The target was a cyclic nucleotide-binding domain-containing protein from Chloroflexota, or possibly one domain of it.

Target sequence: MVEMMQQLEFTGGLPPHELDKLAAIASEVQFKSGEVIFREGDLGNRVYLIVEGQVALERHVPGRGRAVILTIGPGEICGWSALFSGQWKTSDARAVGPVRTIAIVAQNLLAACEADHDLGYLIMQRVATVIAGRLKSTRLQLLDIFASEPQLARKDA

Starting minibinder: GDDDDDDSLMSYFFRMLDKAVELAAEEFKELARIVIKSSGDEDSEEVEEEAEEAKDDFEIVVLAS

Co-folded model of the target and the binder:
Amino acid sequence: MVEMMQQLEFTGGLPPHELDKLAAIASEVQFKSGEVIFREGDLGNRVYLIVEGQVALERHVPGRGRAVILTIGPGEICGWSALFSGQWKTSDARAVGPVRTIAIVAQNLLAACEADHDLGYLIMQRVATVIAGRLKSTRLQLLDIFASEPQLARKDA
Amino acid sequence: GDDDDDDSLMSYFFRMLDKAVELAAEEFKELARIVIKSSGDEDSEEVEEEAEEAKDDFEIVVLAS
């Protein structure tokens, strides 16, 4: 467990004693190609760190079937909503090929951080960095779309 | 009623972060609504539905579900 966490950017820089605490609440979970990890609207309680493979985050589009919104790869985390807004998953998550993950029950992560505020500080700092980066990146993409051809169907039917 | 500090630091942090994501998602929805209207879509129900879908996609991308 600790060796896998050391290879991931999110956990790899943690002090050894904090990494041991995370390892104690973590489980290795594997998914076969095409296996559904969670569905939109599930009261899911786990966060998944991707060790190997790819995960497609999908949404049902009325009249068009399923659309892949984002693909998550090694070193990335999926299921962040378990920590935020009442733990409802905001999309389906499906293994594109074989997937290896580190799964952590969100409530256990929060409890570990509350019991050890040095760990809590490090986790909050890393989560804030990831989310702030995604907010900035997504806002820049938005500005680029509106500055060029804002209609998505403009180039294609 | 609840003038005291939150019961936990982690709960407060994730609540504040959730608010920041929601505010950004609402901003994105407003911009999407403007773009959809300028494309000639005149059905206000369709504009609102498409803008809400854009907001949902934004949150999926930011939160990685």

All structures and effects on binding described here were predicted by computer, not measured.

The first trial made three replacements in the binder: S38A, V62T and L63G. Val62 had rested against the target's Leu135 and Thr138, Leu63 against its Phe84, and Ser38 had no lasting contact. The variant ranked worse than the starting design, which remained the reference, the best design so far. No reliable binding pose emerged, perhaps because the second helix gave up hydrophobic surface and gained a flexible glycine.

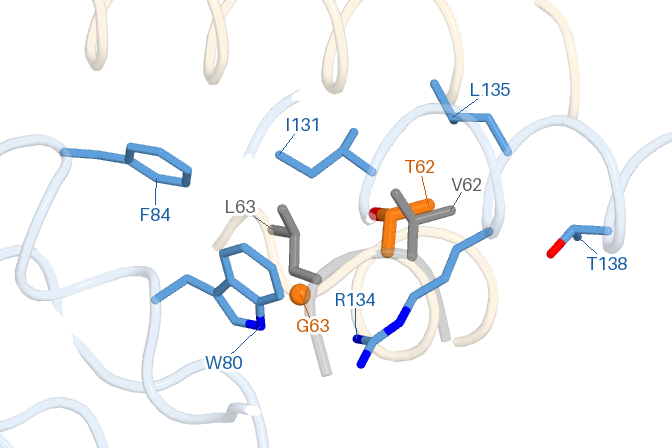
V62T and L63G near the target's Phe84, Leu135 and Thr138, with old side chains gray, new ones orange and target residues blue. The close-ups each come from a single predicted structure, whose polar contacts are dashed; only those that persist from model to model count as bonds in the text.

Next came F13W, E53Y, V62H and S65T. Phe13 had covered the target's Met124, Val127 and Ala128, Glu53 had grazed its Arg59, and Ser65 had hydrogen-bonded to its Ser81, Thr90 and Ser91. This combination ranked far worse and could not be placed with confidence. Every new side chain was larger, so crowding is plausible.

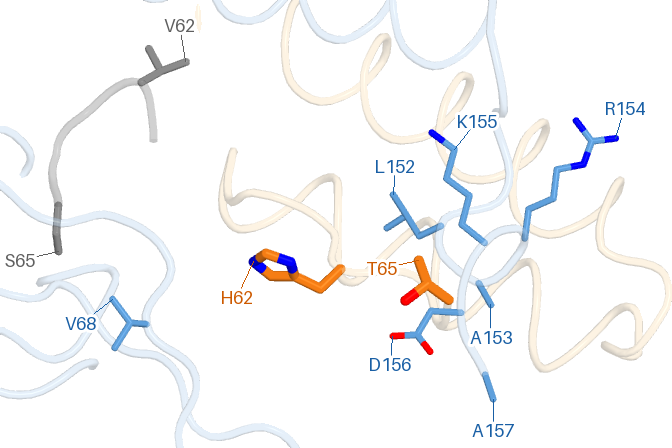
S65T and V62H overlaid on the reference pose, with the target's Val68 and Leu152 to Ala157.

The third trial combined F13L, F14I, F28D and V62E. Besides positions 13 and 62, it altered Phe14, which sat against the target's Leu83, Phe84, Leu110 and Val127, and Phe28, which met its Leu142. It ranked far worse, with no dependable pose. Three aromatic rings were gone, and two carboxylates now occupied hydrophobic sites, where shedding water was probably costly.

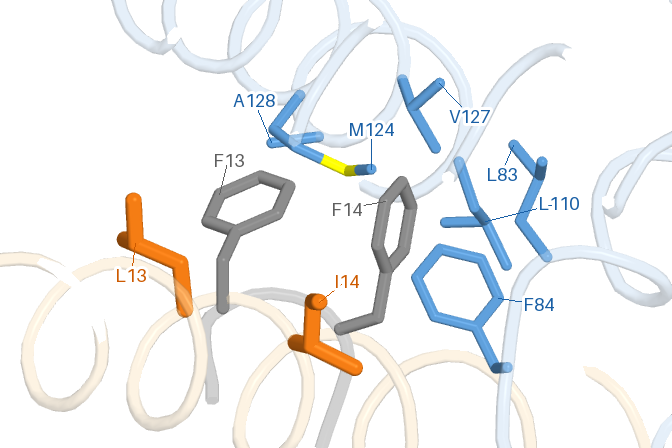
F14I and F13L beside the target's Leu83, Phe84, Met124 and Val127.

S38A, F58E, V62N and A64R followed. Phe58 had shared the target's Leu135 and Thr138 with Val62, while Ala64 touched its Cys78 and made a backbone hydrogen bond with its Gly79. The result ranked far worse, and its placement was uncertain. Polar side chains likely made poor partners for that leucine, and arginine may not have fitted where alanine had.

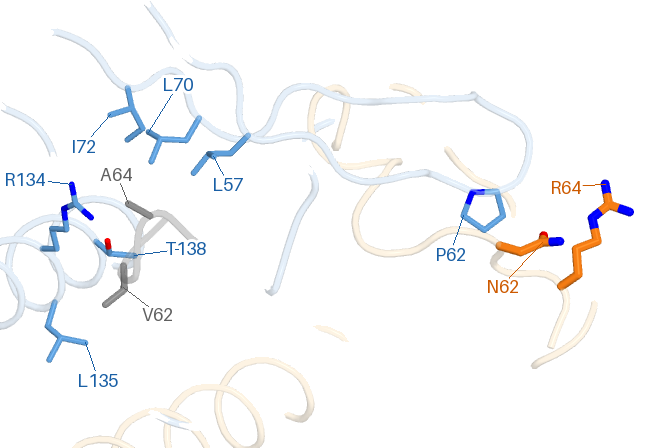
A64R and V62N superimposed on the reference pose, near the target's Leu70, Ile72 and Arg134.

The fifth trial paired S8N with S65R. Both serines had made hydrogen bonds, Ser8 to the target's Glu114 and Ser65 to its loop around Thr90. The pair ranked worse. Without a trustworthy pose the cause was unclear, though arginine may have been awkward at the binder's tip.

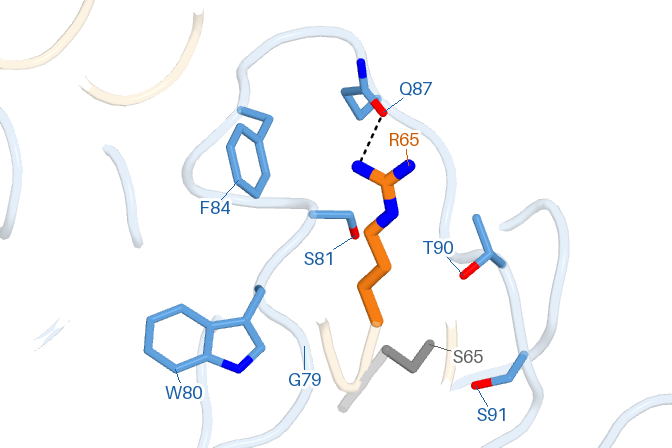
S65R among the target's Trp80, Ser81, Thr90 and Ser91.

Then came L17I, E27S and E53P. Leu17 had lain against the target's Phe84 and Ile131, Glu27 had formed a salt bridge with its Arg139, and Glu53 was peripheral. This variant ranked far worse and yielded no convincing complex. Serine could not keep the salt bridge, and proline, lacking a backbone NH, may have disrupted the second helix.

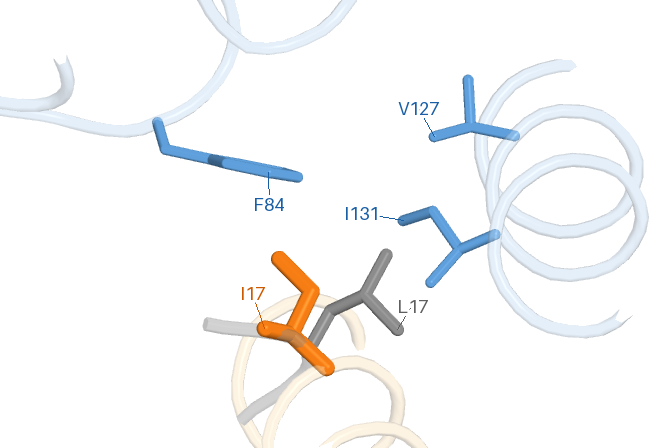
L17I next to the target's Phe84, Val127 and Ile131.

F13H and A32L changed the ring over the target's Met124 and an alanine that just reached its Phe146. Together they ranked worse, leaving the pose unresolved. Histidine is aromatic but much more polar than phenylalanine, which may have suited the Met124 patch poorly.

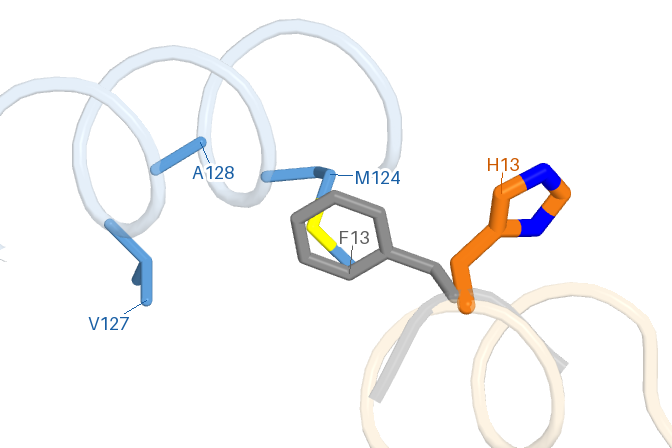
F13H facing the target's Met124, Val127 and Ala128.

The eighth trial, S8R with E27V, replaced the binder's polar partners for the target's Glu114 and Arg139. It too ranked worse, with no credible pose. Arginine might have been expected to pair with Glu114, but any such benefit apparently did not offset losing the original interactions.

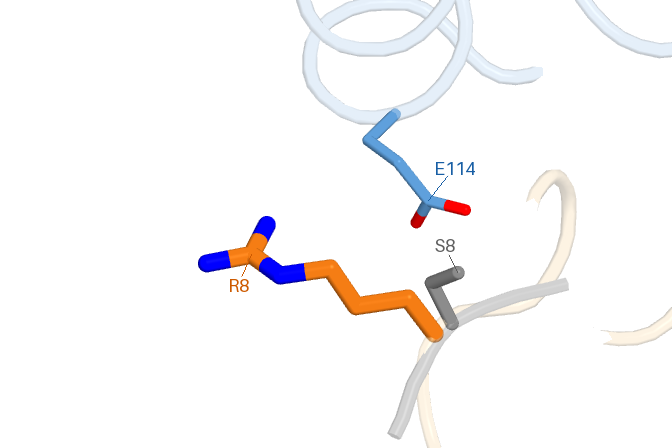
S8R beside the target's Glu114.

D18R and S65Q came next. Asp18 had leaned on the target's Phe84, and Ser65 had sat among its Phe38, Leu57, Ser81, Thr90 and Ser91. The variant ranked better, and both replacements entered the reference. Arg18 still met Phe84, Gln65 kept only the Phe38 contact, and the binder's Leu63 gained the target's Trp80. Arginine may suit an aromatic neighbor better than aspartate does, though neither replacement was tested alone. The serine's hydrogen bonds were evidently dispensable here.

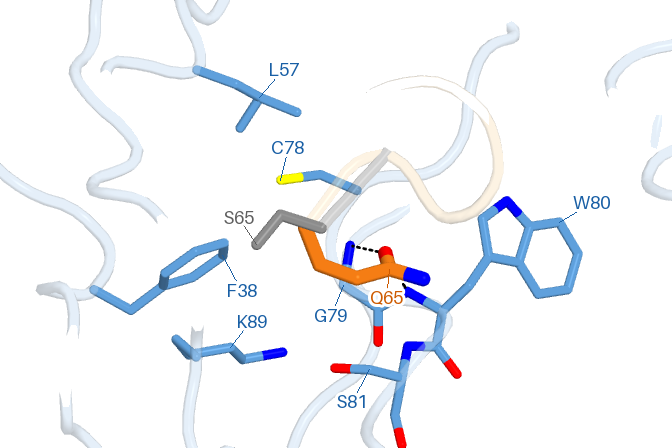
S65Q with the target's Phe38, Leu57, Trp80 and Ser81.

The tenth trial introduced S8N and I60V. Ser8 lay against the target's Glu114, and Ile60 against its Leu57, Ile69 and Ser91. This ranked worse than the new reference. Asn8 kept its contact, while Val60 kept its own and added the target's Arg59 and Thr90, so the contacts did not explain the decline.

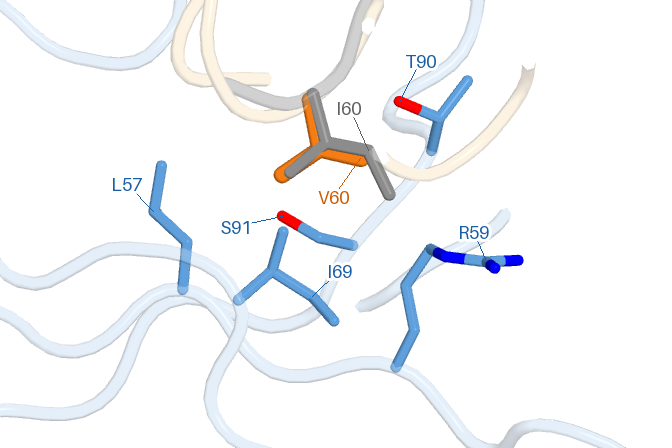
I60V surrounded by the target's Leu57, Arg59, Ile69, Thr90 and Ser91.

F13W, E50A, E53T and F58L were tried together. Phe13 covered the Met124 patch, Phe58 spanned the target's Leu135, Thr138, Arg139 and Leu142, and the glutamates touched little or nothing. The set ranked worse. Trp13 lost the target's Val127 and Ala128, and Leu58 no longer reached Arg139 or Leu142. Phenylalanine's shape probably fitted both sites more closely.

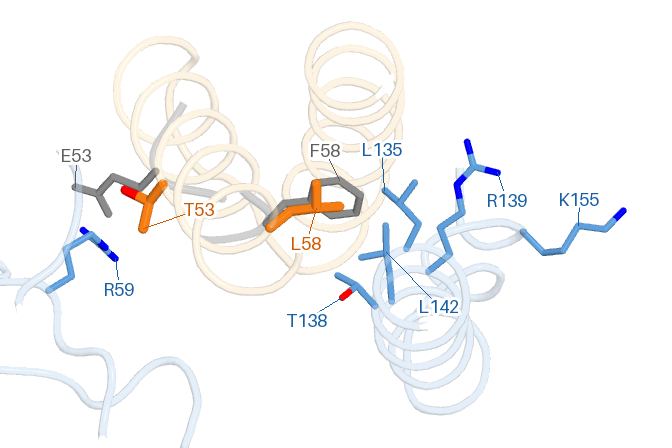
F58L and E53T with the target's Arg59, Leu135, Arg139 and Leu142.

The twelfth trial combined F14I, I36F, E53R and Q65L. Phe14 occupied the target's hydrophobic patch around Leu83, Gln65 touched its Phe38, and the other two were marginal at most. It ranked far worse, and no firm pose was found. F14I had now appeared in two steep declines, hinting that branching close to the backbone was unwelcome there.

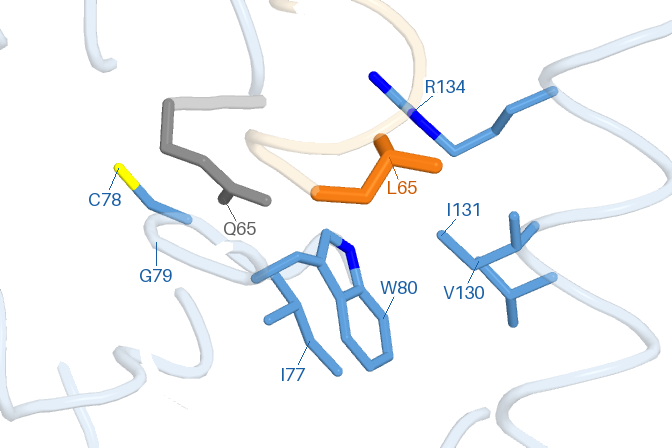
Q65L overlaid on the reference pose, near the target's Ile77, Trp80 and Arg134.

F13I and F28V replaced the ring over the target's Met124 and another spread across its Leu142, Leu143 and Phe146. These two ranked far worse. Ile13 retained only Met124 and Val28 only Leu142, while the binder's Leu17 came away from the target's Phe84. Hydrophobicity alone seemed insufficient without the reach to cover these surfaces.

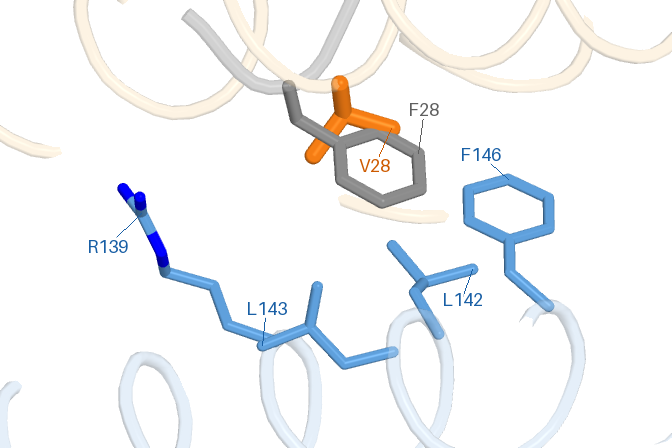
F28V opposite the target's Arg139, Leu142, Leu143 and Phe146.

L9F, S39Q and D41R followed. Leu9 had touched the target's His117 and Met124, whereas Ser39 and Asp41 had no persistent partners. The variant ranked worse. Yet Phe9 added packing with the target's Glu114 and Gly120, and Gln39 hydrogen-bonded to the backbone of its Phe146. These gains left the outcome unexplained.

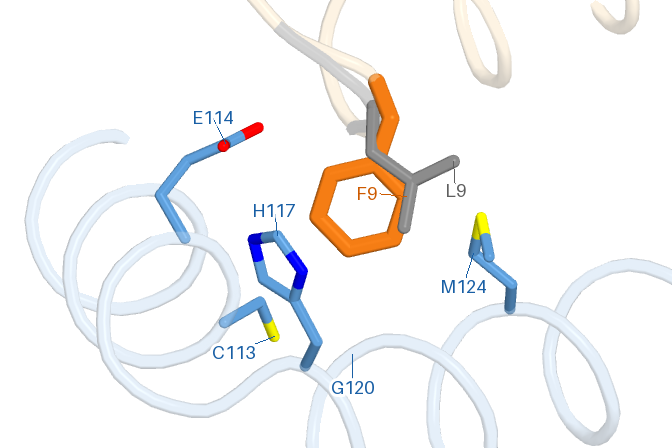
L9F near the target's Glu114, His117, Gly120 and Met124.

The fifteenth trial paired L9F with V21A, shortening a valine that brushed the target's Ile131 and Leu135. This pairing ranked far worse and had no secure pose. Since L9F had kept a pose in different company, Val21 may have mattered more than its light contacts suggested.

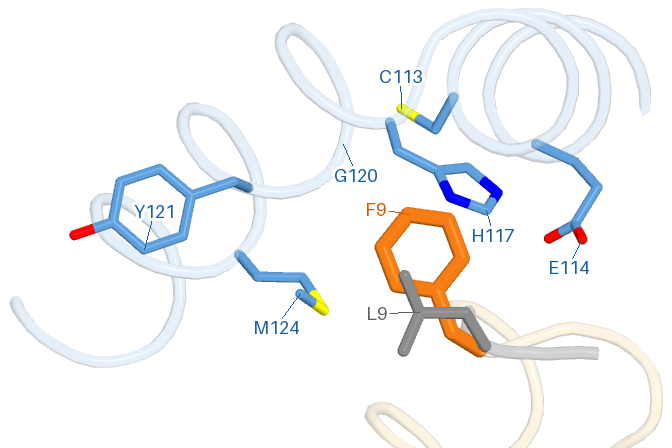
L9F with the target's Cys113, His117, Tyr121 and Met124.

Next were E50Q and V62S. Glu50 had no regular partner, while Val62 nestled against the target's Arg134, Leu135 and Thr138 and hydrogen-bonded to Arg134 through its backbone. The variant ranked far worse. Ser62 only skimmed those residues, and neighboring Leu63 lost the target's Trp80. With Gln50 still out of contact, the likelier cause was the loss of valine's methyl groups, consistent with the earlier polar replacements there.

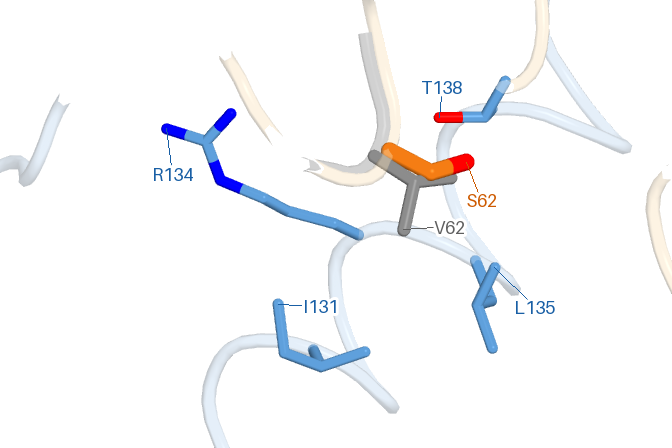
V62S against the target's Ile131, Arg134, Leu135 and Thr138.

I36L, S39Q, D41R and D57E made up another trial. Only Asp57 had steady contacts, touching the target's Ile69 and forming a salt bridge with its Arg59. The design ranked better and became the reference, with all four carried forward. Leu36 reached the target's Phe146, Gln39 grazed it, and Arg41 stayed clear. Glu57 kept Ile69, while the binder's Asp56 took over the salt bridge. Better coverage of Phe146 may have helped, but no replacement was isolated.

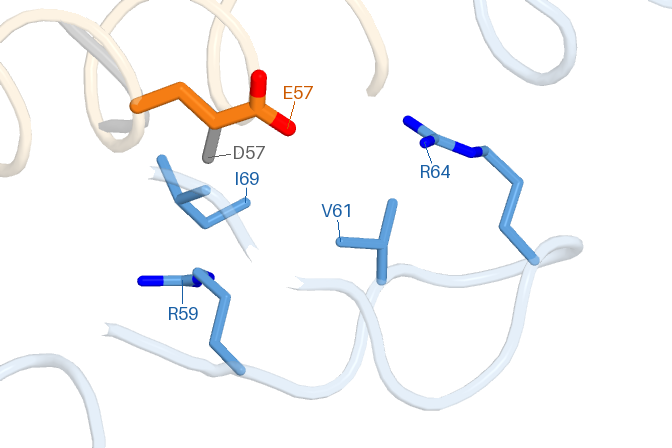
D57E beside the target's Arg59 and Ile69.

F14L, A32V and L63W were then applied. Phe14 had occupied the Leu83 patch, Ala32 had met the target's Phe146, and Leu63 had lain against its Trp80, Ser81 and Phe84. This trio ranked better and was kept. The pose shifted: Trp63 extended to the target's Gln87, Leu14 traded Val127 for Met124, and Val32 stayed on Phe146. The binder's Arg18 also hydrogen-bonded to Gln87, although Phe13 now touched only Met124. Tryptophan's broad ring plausibly suited its aromatic neighbors, and leucine branches farther from the backbone than isoleucine, but the credit could not be divided.

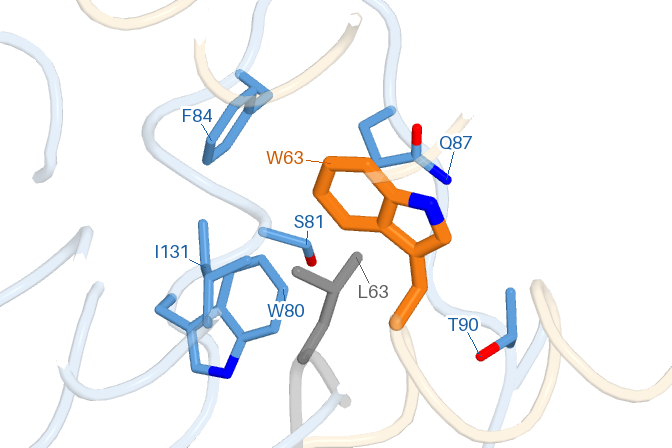
L63W among the target's Trp80, Ser81, Phe84 and Gln87.

That design was the best overall and ranked far better than the start, with a confidently predicted interface. It carried F14L, D18R, A32V, I36L, S39Q, D41R, D57E, L63W and S65Q.

Final sequence: GDDDDDDSLMSYFLRMLRKAVELAAEEFKELVRIVLKSQGREDSEEVEEEAEEAKDEFEIVVWAQ

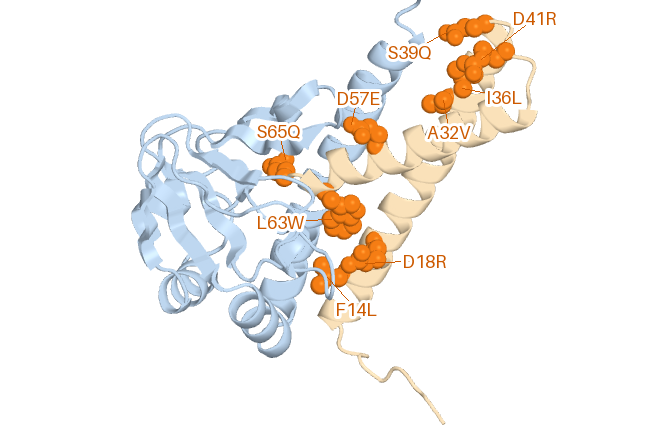
The final complex, with the target pale blue, the binder pale orange and side chains that differ from the start as orange spheres.

For this target, the predictions favored well-fitted hydrophobic side chains along both binder helices. On the first, Met10, Phe13, Leu14 and Leu17 covered the target's surface around Phe84, Met124 and Ile131, while Phe28 and Val32 met its Phe146. On the second, Phe58 and Val62 sat against the target's Leu135 and Thr138, and Trp63 supplied a large ring beside its Trp80 and Phe84. Polar residues suited the margins, with the binder's Arg18 at the target's Gln87, an acidic side chain at its Arg59, and Gln65 hydrogen-bonding to its backbone at Ile77 and Gly79.

The predictions disfavored variants with polar residues at binder position 62, smaller side chains at 28 or 58, isoleucine at 14, proline in the second helix, or any tested substitute for Phe13. Because replacements always came in groups, these preferences are inferences, and extra contacts alone did not guarantee better predicted binding.